The target was a LysR family transcriptional regulator from Acidaminococcus, possibly a single domain of it.

Target sequence: MEKDLVETFLTIAKVNNISEASRVLYVSQATVSYRLKQLERQVGAQLVLRQQGSRGTQLTPNGKRLLPLAQSWLSVNMAFENFQPQE

Starting antibody Fv, numbered sequentially along each chain (H: marks heavy-chain residues, L: light-chain residues, and target residues have no prefix): VH: QVQLVQSGAEVRKPGASVTVSCKTSGYTFTGYYIVWVRQAPGQGLEWMGVISPRSGRTYFAQKFKGRVTLTRDTSTSTVFMELSSLRSDDTAIYYCARAKSLLLSVLLPQPLDFWGQGTLVTVSS VL: DIVMTQSPLSLPVTPGEAASISCRSSQSLLSGFGTNELDWYLQKPGQSPQLLIYLASKRFTGVPHRFSGSGSGTEFTLKISRVEAEDVGVYYCMQSLSIGTFGQGTKVEIK

Folding the sequences together gives this model.
Amino acid sequence: MEKDLVETFLTIAKVNNISEASRVLYVSQATVSYRLKQLERQVGAQLVLRQQGSRGTQLTPNGKRLLPLAQSWLSVNMAFENFQPQE
Amino acid sequence: QVQLVQSGAEVRKPGASVTVSCKTSGYTFTGYYIVWVRQAPGQGLEWMGVISPRSGRTYFAQKFKGRVTLTRDTSTSTVFMELSSLRSDDTAIYYCARAKSLLLSVLLPQPLDFWGQGTLVTVSS
Amino acid sequence: DIVMTQSPLSLPVTPGEAASISCRSSQSLLSGFGTNELDWYLQKPGQSPQLLIYLASKRFTGVPHRFSGSGSGTEFTLKISRVEAEDVGVYYCMQSLSIGTFGQGTKVEIK
């Protein structure tokens, strides 16, 4: 599970729009879609509905269930990255 | 306890640059975004840009892209806003404001809960 | 960009009267987290803006209960049940769904 995949999912969930998520993350929409597909593969479920002609993006039921886990995972991952050893 | 203290008023000529600082205290600097908002005389509030103090990542309103630079110094808990190629219509009060960051590395705007006192920048020939 | 439109732009009130300010967004502010990402600010004369309401309806710490927010999706309202002299100033809504944008402001003043 890579941090970029989880961040991308949480960003999509917040801004409710894949195009806007790509702007905020400073990556292409193709990269956003790729990261989302990789996360869906790793968790074994579709997380986001991709609606044509819609300005918004909707989470699937599994996407909604994953939100609190994704937030907790990212928080713990960031704590590991910021660990300050003491000597 | 939370304080955002901005640098003093500035006067510049058109074409120059200006830097406004925003020194924070009373909270964990890297736990919150800093947003910059300006207000021209007699006008409304205008959102300019945001910086994550942890990552240094920034995002700007389209109107300001290419003219605004946001930086931070984590050792002094200070954010800096530089506006270049100044025009007379850049005369405004510039505010820094704190936004809670839920994820620290993602630029997700949040409510602006504490504001600096404002810095008047005057651009005149 | 999400466009925020406020009405009225000017609101003269008599002390003790109720006041109501509307804010409309060009698109829904409902996030995937189920929250309406709309905030209200008051700028009193000569002061920096201050947060009043966040997530459409939650009062920030220390904000009097006469201030209430409501609405969802694209339409939001700030109400002041009994306006006091200290409530004069300019009220702004701001969307916080994505990169923030402010409404034009509503000037509340004593008539």

Every structure and binding outcome here came from computation rather than experiment.

The first mutant combined L:Ser31Gly and L:Ser96Asn. L:Ser31 had rested against Lys14, and L:Ser96 had made a backbone hydrogen bond to it. Introducing the pair sharply lowered predicted affinity relative to the starting design, which remained the reference. No reliable pose emerged. Both mutations may have unsettled the loops around Lys14, but their effects could not be separated.

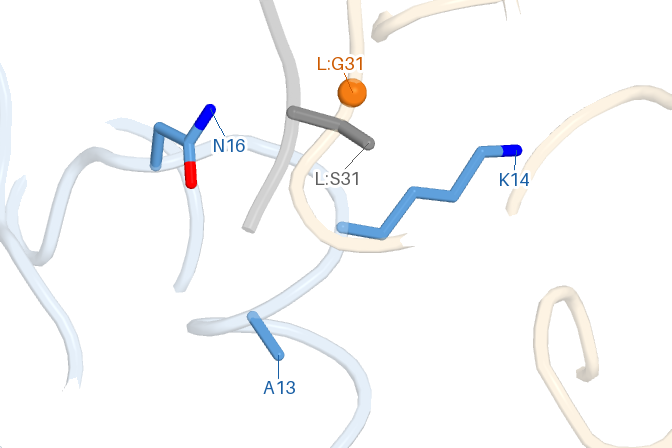
L:Ser31Gly near Ala13, Lys14 and Asn16, with the old side chain gray, the new one orange and target residues blue. Throughout, dashed lines are the polar contacts of just the one model drawn; the text counts only contacts that most of the models share.

H:Ser105Tyr came with L:Leu97Asp. The serine had hydrogen-bonded to Glu7, while the leucine touched Val15 and made a backbone hydrogen bond to Lys14. This binder was predicted to underperform the reference badly. Its placement was uncertain, though a bulky ring near Glu7 and a charge against hydrophobic Val15 were both plausible liabilities.

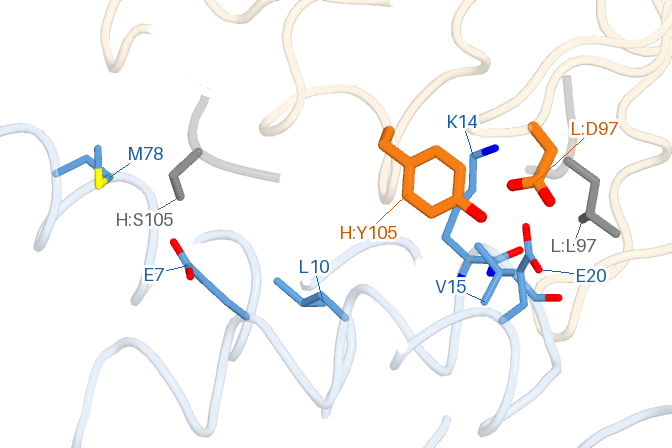
H:Ser105Tyr and L:Leu97Asp overlaid on the reference pose, near Glu7, Lys14 and Val15.

L:Leu30Arg and L:Leu97Met replaced two leucines whose backbones bonded to Asn16 and Lys14, respectively. The computed outcome was a decline in binding. L:Arg30 kept its bond, and L:Met97 still touched Val15 but lost the bond to Lys14. That loss may have contributed, although the arginine could also have carried a cost.

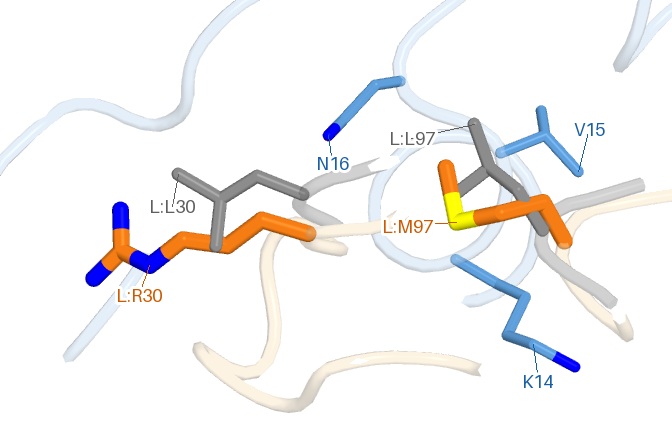
L:Leu97Met and L:Leu30Arg beside Lys14, Val15 and Asn16.

H:Val106Ile enlarged a residue lying against Glu7 and Thr11, and L:Leu97Tyr put a ring at the contact with Lys14 and Val15. Against the reference, modelled binding was much weaker. Added bulk may have crowded either site, but no dependable pose was available to show it.

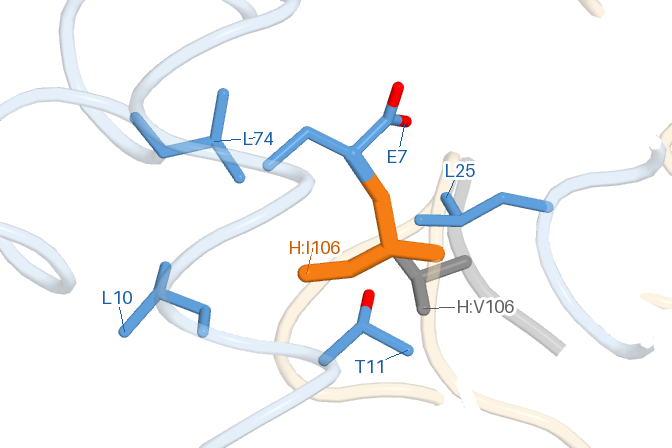
H:Val106Ile with Glu7, Leu10, Thr11 and Leu25 nearby.

H:Leu104Pro and H:Pro111Glu altered two CDR-H3 residues with no lasting target contact. Introducing them raised predicted affinity, and this mutant became the reference. Neither new residue held a steady contact either, so direct interactions did not explain the gain. Adding one proline and removing another may have favored a loop shape suited to the target.

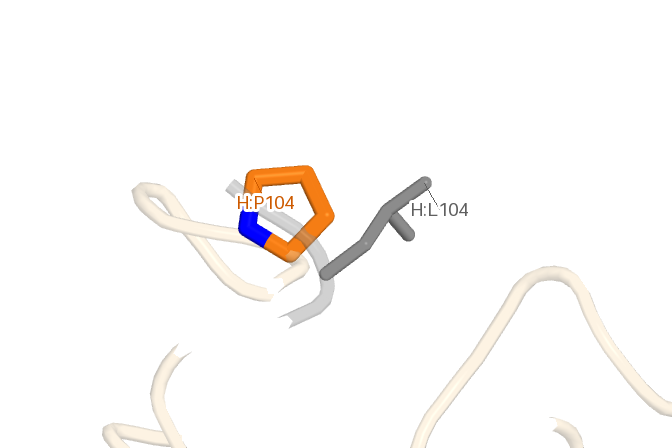
H:Leu104Pro, with no target residue close enough to be drawn.

L:Phe33Leu replaced a CDR-L1 ring that lay against Leu10, Ala13, Lys14, Leu67 and Gln71. The resulting binder was predicted to fall far short of the reference. Leucine reached only Lys14 and Leu67, and a hydrogen bond gained between H:Tyr59 and Arg23 did not compensate. This lone mutation suggested that hydrophobicity was not enough: the site seemed to need the ring's breadth to bridge its helices.

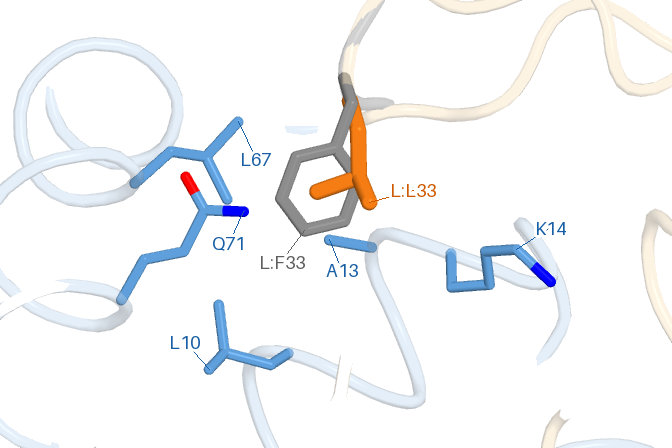
L:Phe33Leu among Leu10, Ala13, Lys14, Leu67 and Gln71.

L:Gly34Asp was paired with L:Ile99Gly. The glycine had no steady contact, and the isoleucine had leaned on Val24. Predicted binding improved, and both mutations entered the reference. L:Asp34 formed a salt bridge with Lys64, while L:Gly99 gave up Val24. Elsewhere, H:Leu103 gained Leu74 and H:Pro104 gained Met78, as H:Tyr59 left Tyr26 and H:Leu108 left Val15 and Val24. The new charge pair was a plausible benefit, but removing the isoleucine might also have let the Fv settle differently.

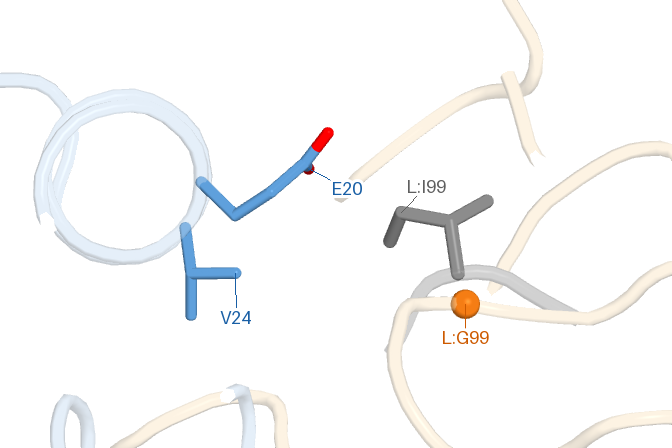
L:Ile99Gly beside Glu20 and Val24.

L:Ser96Tyr and L:Leu97Val changed both CDR-L3 residues that made backbone hydrogen bonds to Lys14, with the leucine also touching Val15. Compared with the reference, computed binding was far weaker. Both bonds disappeared, leaving the tyrosine grazing Lys14 and the valine grazing Val15. H:Leu103 also lost Leu74, and gains such as a salt bridge from L:Glu37 to Lys14 were insufficient. The new side chains probably displaced the loop's backbone.

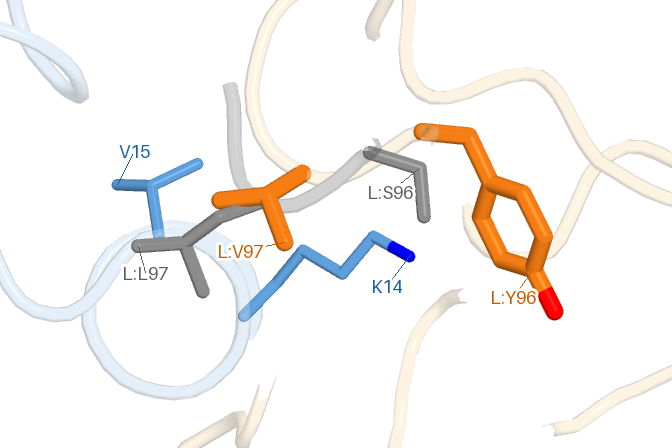
L:Leu97Val and L:Ser96Tyr next to Lys14 and Val15.

H:Leu103Val shortened a side chain that touched Leu10 and Leu74. Introducing it increased predicted affinity, and it was carried into the reference. Valine kept Leu10 but no longer reached Leu74, so the contacts alone did not account for the gain. A compact, beta-branched residue may have fitted more comfortably or steadied CDR-H3.

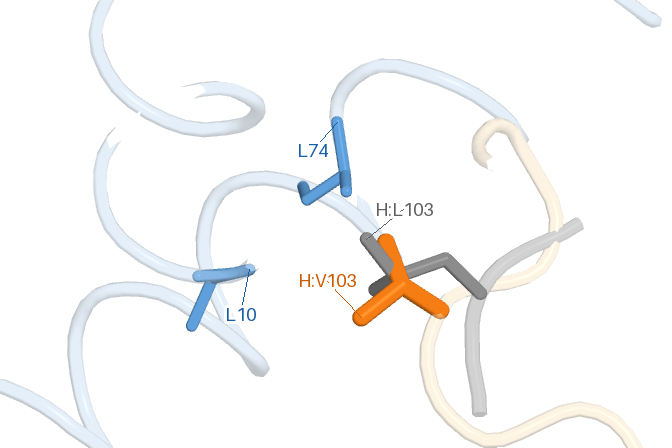
H:Leu103Val near Leu10 and Leu74.

H:Leu102Ile accompanied L:Gly32Val. The leucine had rested on Lys14, and the glycine had made a backbone-to-backbone hydrogen bond with Ala13 and another backbone bond to Asn16. This binder was expected to trail the reference by a wide margin. It had no trustworthy pose. Valine may have been too bulky or restrictive for so close a backbone approach, though the isoleucine could not be excluded as a cause.

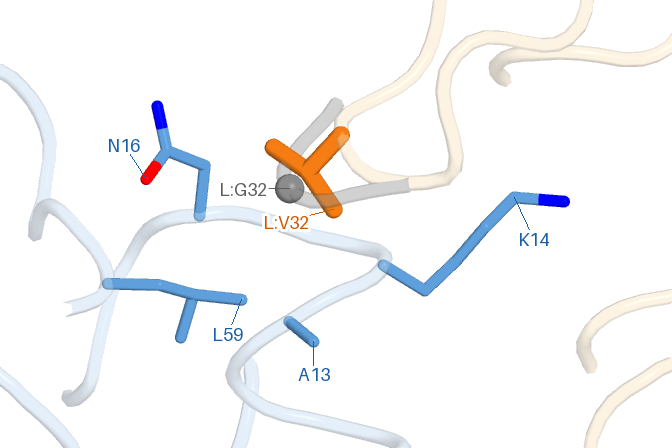
L:Gly32Val near Ala13, Lys14, Asn16 and Leu59.

H:Ser105Asp and L:Leu97Ala were made together. The serine had hydrogen-bonded to Glu7 and touched Met78, and the leucine's backbone had bonded to Lys14. The predicted result was a steep decline. Aspartate kept Met78 but put a negative charge beside Glu7, while alanine lost the backbone bond and only brushed Lys14 and Val15. H:Leu102 and H:Pro104 also lost their contacts. Charge repulsion and a looser CDR-L3 probably outweighed new bonds from H:Gln110 and L:Glu37 to Lys14.

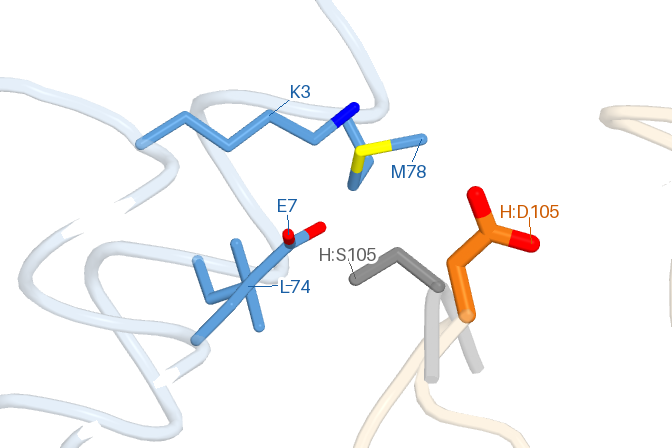
H:Ser105Asp with Lys3, Glu7, Leu74 and Met78.

H:Val106Thr added a hydroxyl where valine had lain against Glu7 and Leu25, and L:Ser96Gly removed the side chain of a residue whose backbone bonded to Lys14. Relative to the reference, modelled binding was much weaker. Threonine only skimmed Glu7 and Thr11. Glycine kept its bond, but L:Leu97 and H:Leu102 both lost their hold on Lys14. Poorer nonpolar packing or a more flexible CDR-L3 could have been responsible, despite a new salt bridge from H:Arg57 to Glu7.

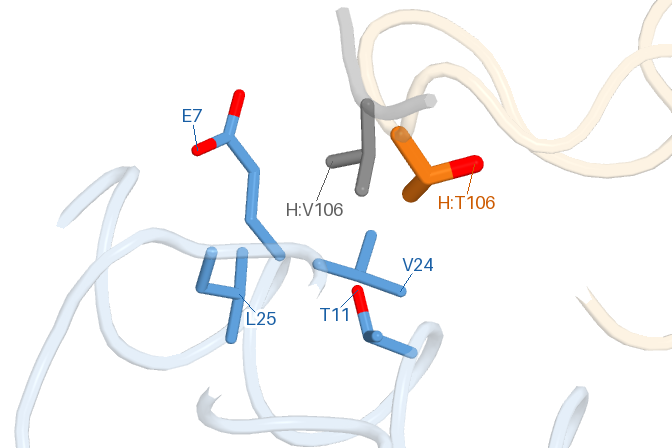
H:Val106Thr near Glu7, Thr11, Val24 and Leu25.

L:Ser31Phe and L:Glu37Asp changed two residues that flanked Lys14. Introducing them greatly reduced predicted affinity. The model could not place the binder with confidence. A large ring might have crowded the lysine, and the shorter acid might have reached it less well.

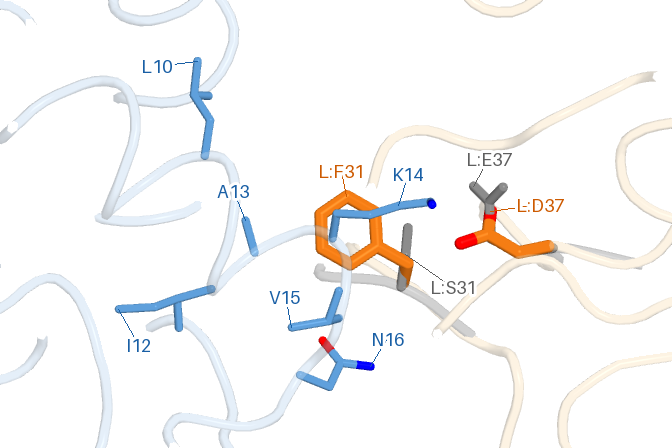
L:Ser31Phe and L:Glu37Asp overlaid on the reference pose, near Ala13, Lys14, Val15 and Asn16.

L:Leu30Ser, on its own, changed a residue that met Asn16 through its backbone. The binder was predicted to underperform the reference. That hydrogen bond survived and H:Arg54 gained one to Asn82, leaving the decline unexplained by contacts. Leucine may instead have supported CDR-L1 from within the antibody.

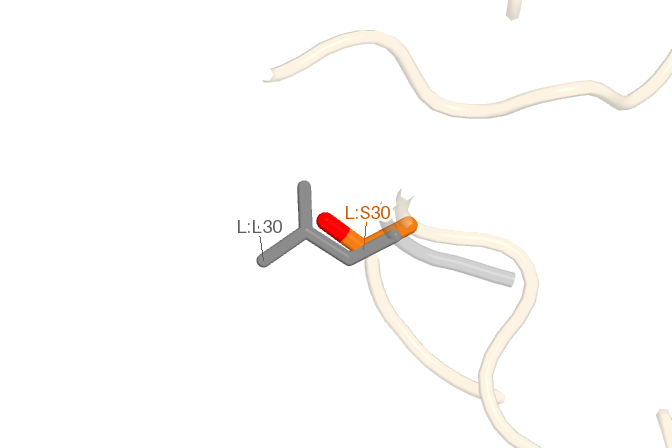
L:Leu30Ser, with no target residue near enough to be shown.

H:Arg57Glu reversed the charge of a residue that grazed Leu25, and L:Leu30Tyr put a ring at the position bonded to Asn16. Computed binding dropped sharply, and the reference stood. L:Tyr30 kept the backbone bond, but H:Glu57 had no steady contact and H:Tyr59 lost its hydrogen bond to Glu20, despite gains around Lys14, Val15 and Val24. Either the charge reversal near acidic Glu20 or a distorted CDR-L1 might have done the harm.

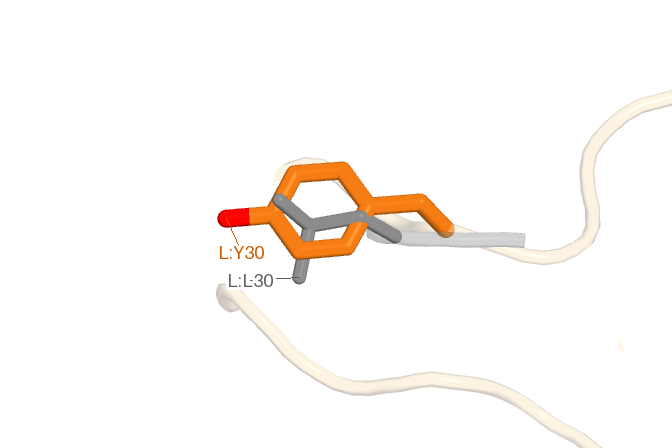
L:Leu30Tyr, with no target residue within drawing range.

The best design carried H:Leu103Val, H:Leu104Pro, H:Pro111Glu, L:Gly34Asp and L:Ile99Gly. It was predicted to bind far better than the starting Fv, with a confidently modelled interface.

Final sequence: VH: QVQLVQSGAEVRKPGASVTVSCKTSGYTFTGYYIVWVRQAPGQGLEWMGVISPRSGRTYFAQKFKGRVTLTRDTSTSTVFMELSSLRSDDTAIYYCARAKSLVPSVLLPQELDFWGQGTLVTVSS VL: DIVMTQSPLSLPVTPGEAASISCRSSQSLLSGFDTNELDWYLQKPGQSPQLLIYLASKRFTGVPHRFSGSGSGTEFTLKISRVEAEDVGVYYCMQSLSGGTFGQGTKVEIK

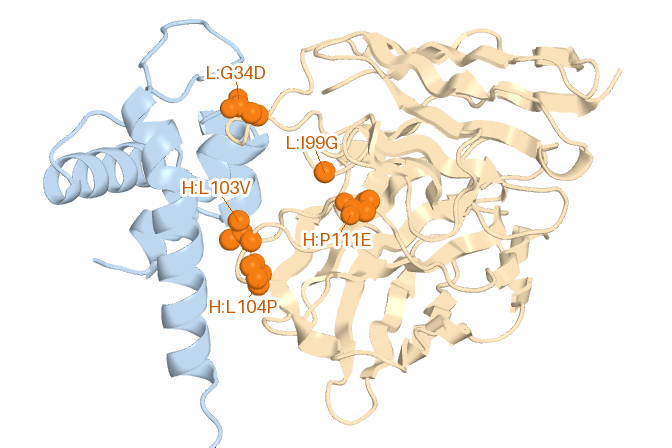
The whole final complex, with the target pale blue, the binder pale orange and side chains differing from the start as orange spheres.

The predictions favored a binder built around Ala13, Lys14 and Asn16, held by backbone hydrogen bonds from L:Leu30, L:Gly32, L:Ser96 and L:Leu97, with L:Ser31, L:Glu37, H:Leu102 and H:Leu108 surrounding the lysine. Single mutations gave the clearest preferences: a broad aromatic ring at L:33, leucine over serine at L:30, and compact valine at H:103 against Leu10.

Less certainly, the models favored an acid at L:34 facing Lys64 together with glycine at L:99, and proline at H:104 together with glutamate at H:111. Glu7 appeared to suit a small neutral hydrogen-bond donor at H:105 beside nonpolar H:Val106, while H:Tyr59 and L:Ser98 supplied hydroxyls for Glu20. The predictions argued against negative charge beside Glu7, extra bulk at L:31 or L:32, and replacing L:Ser96 or L:Leu97, although each of these was tested only alongside another mutation.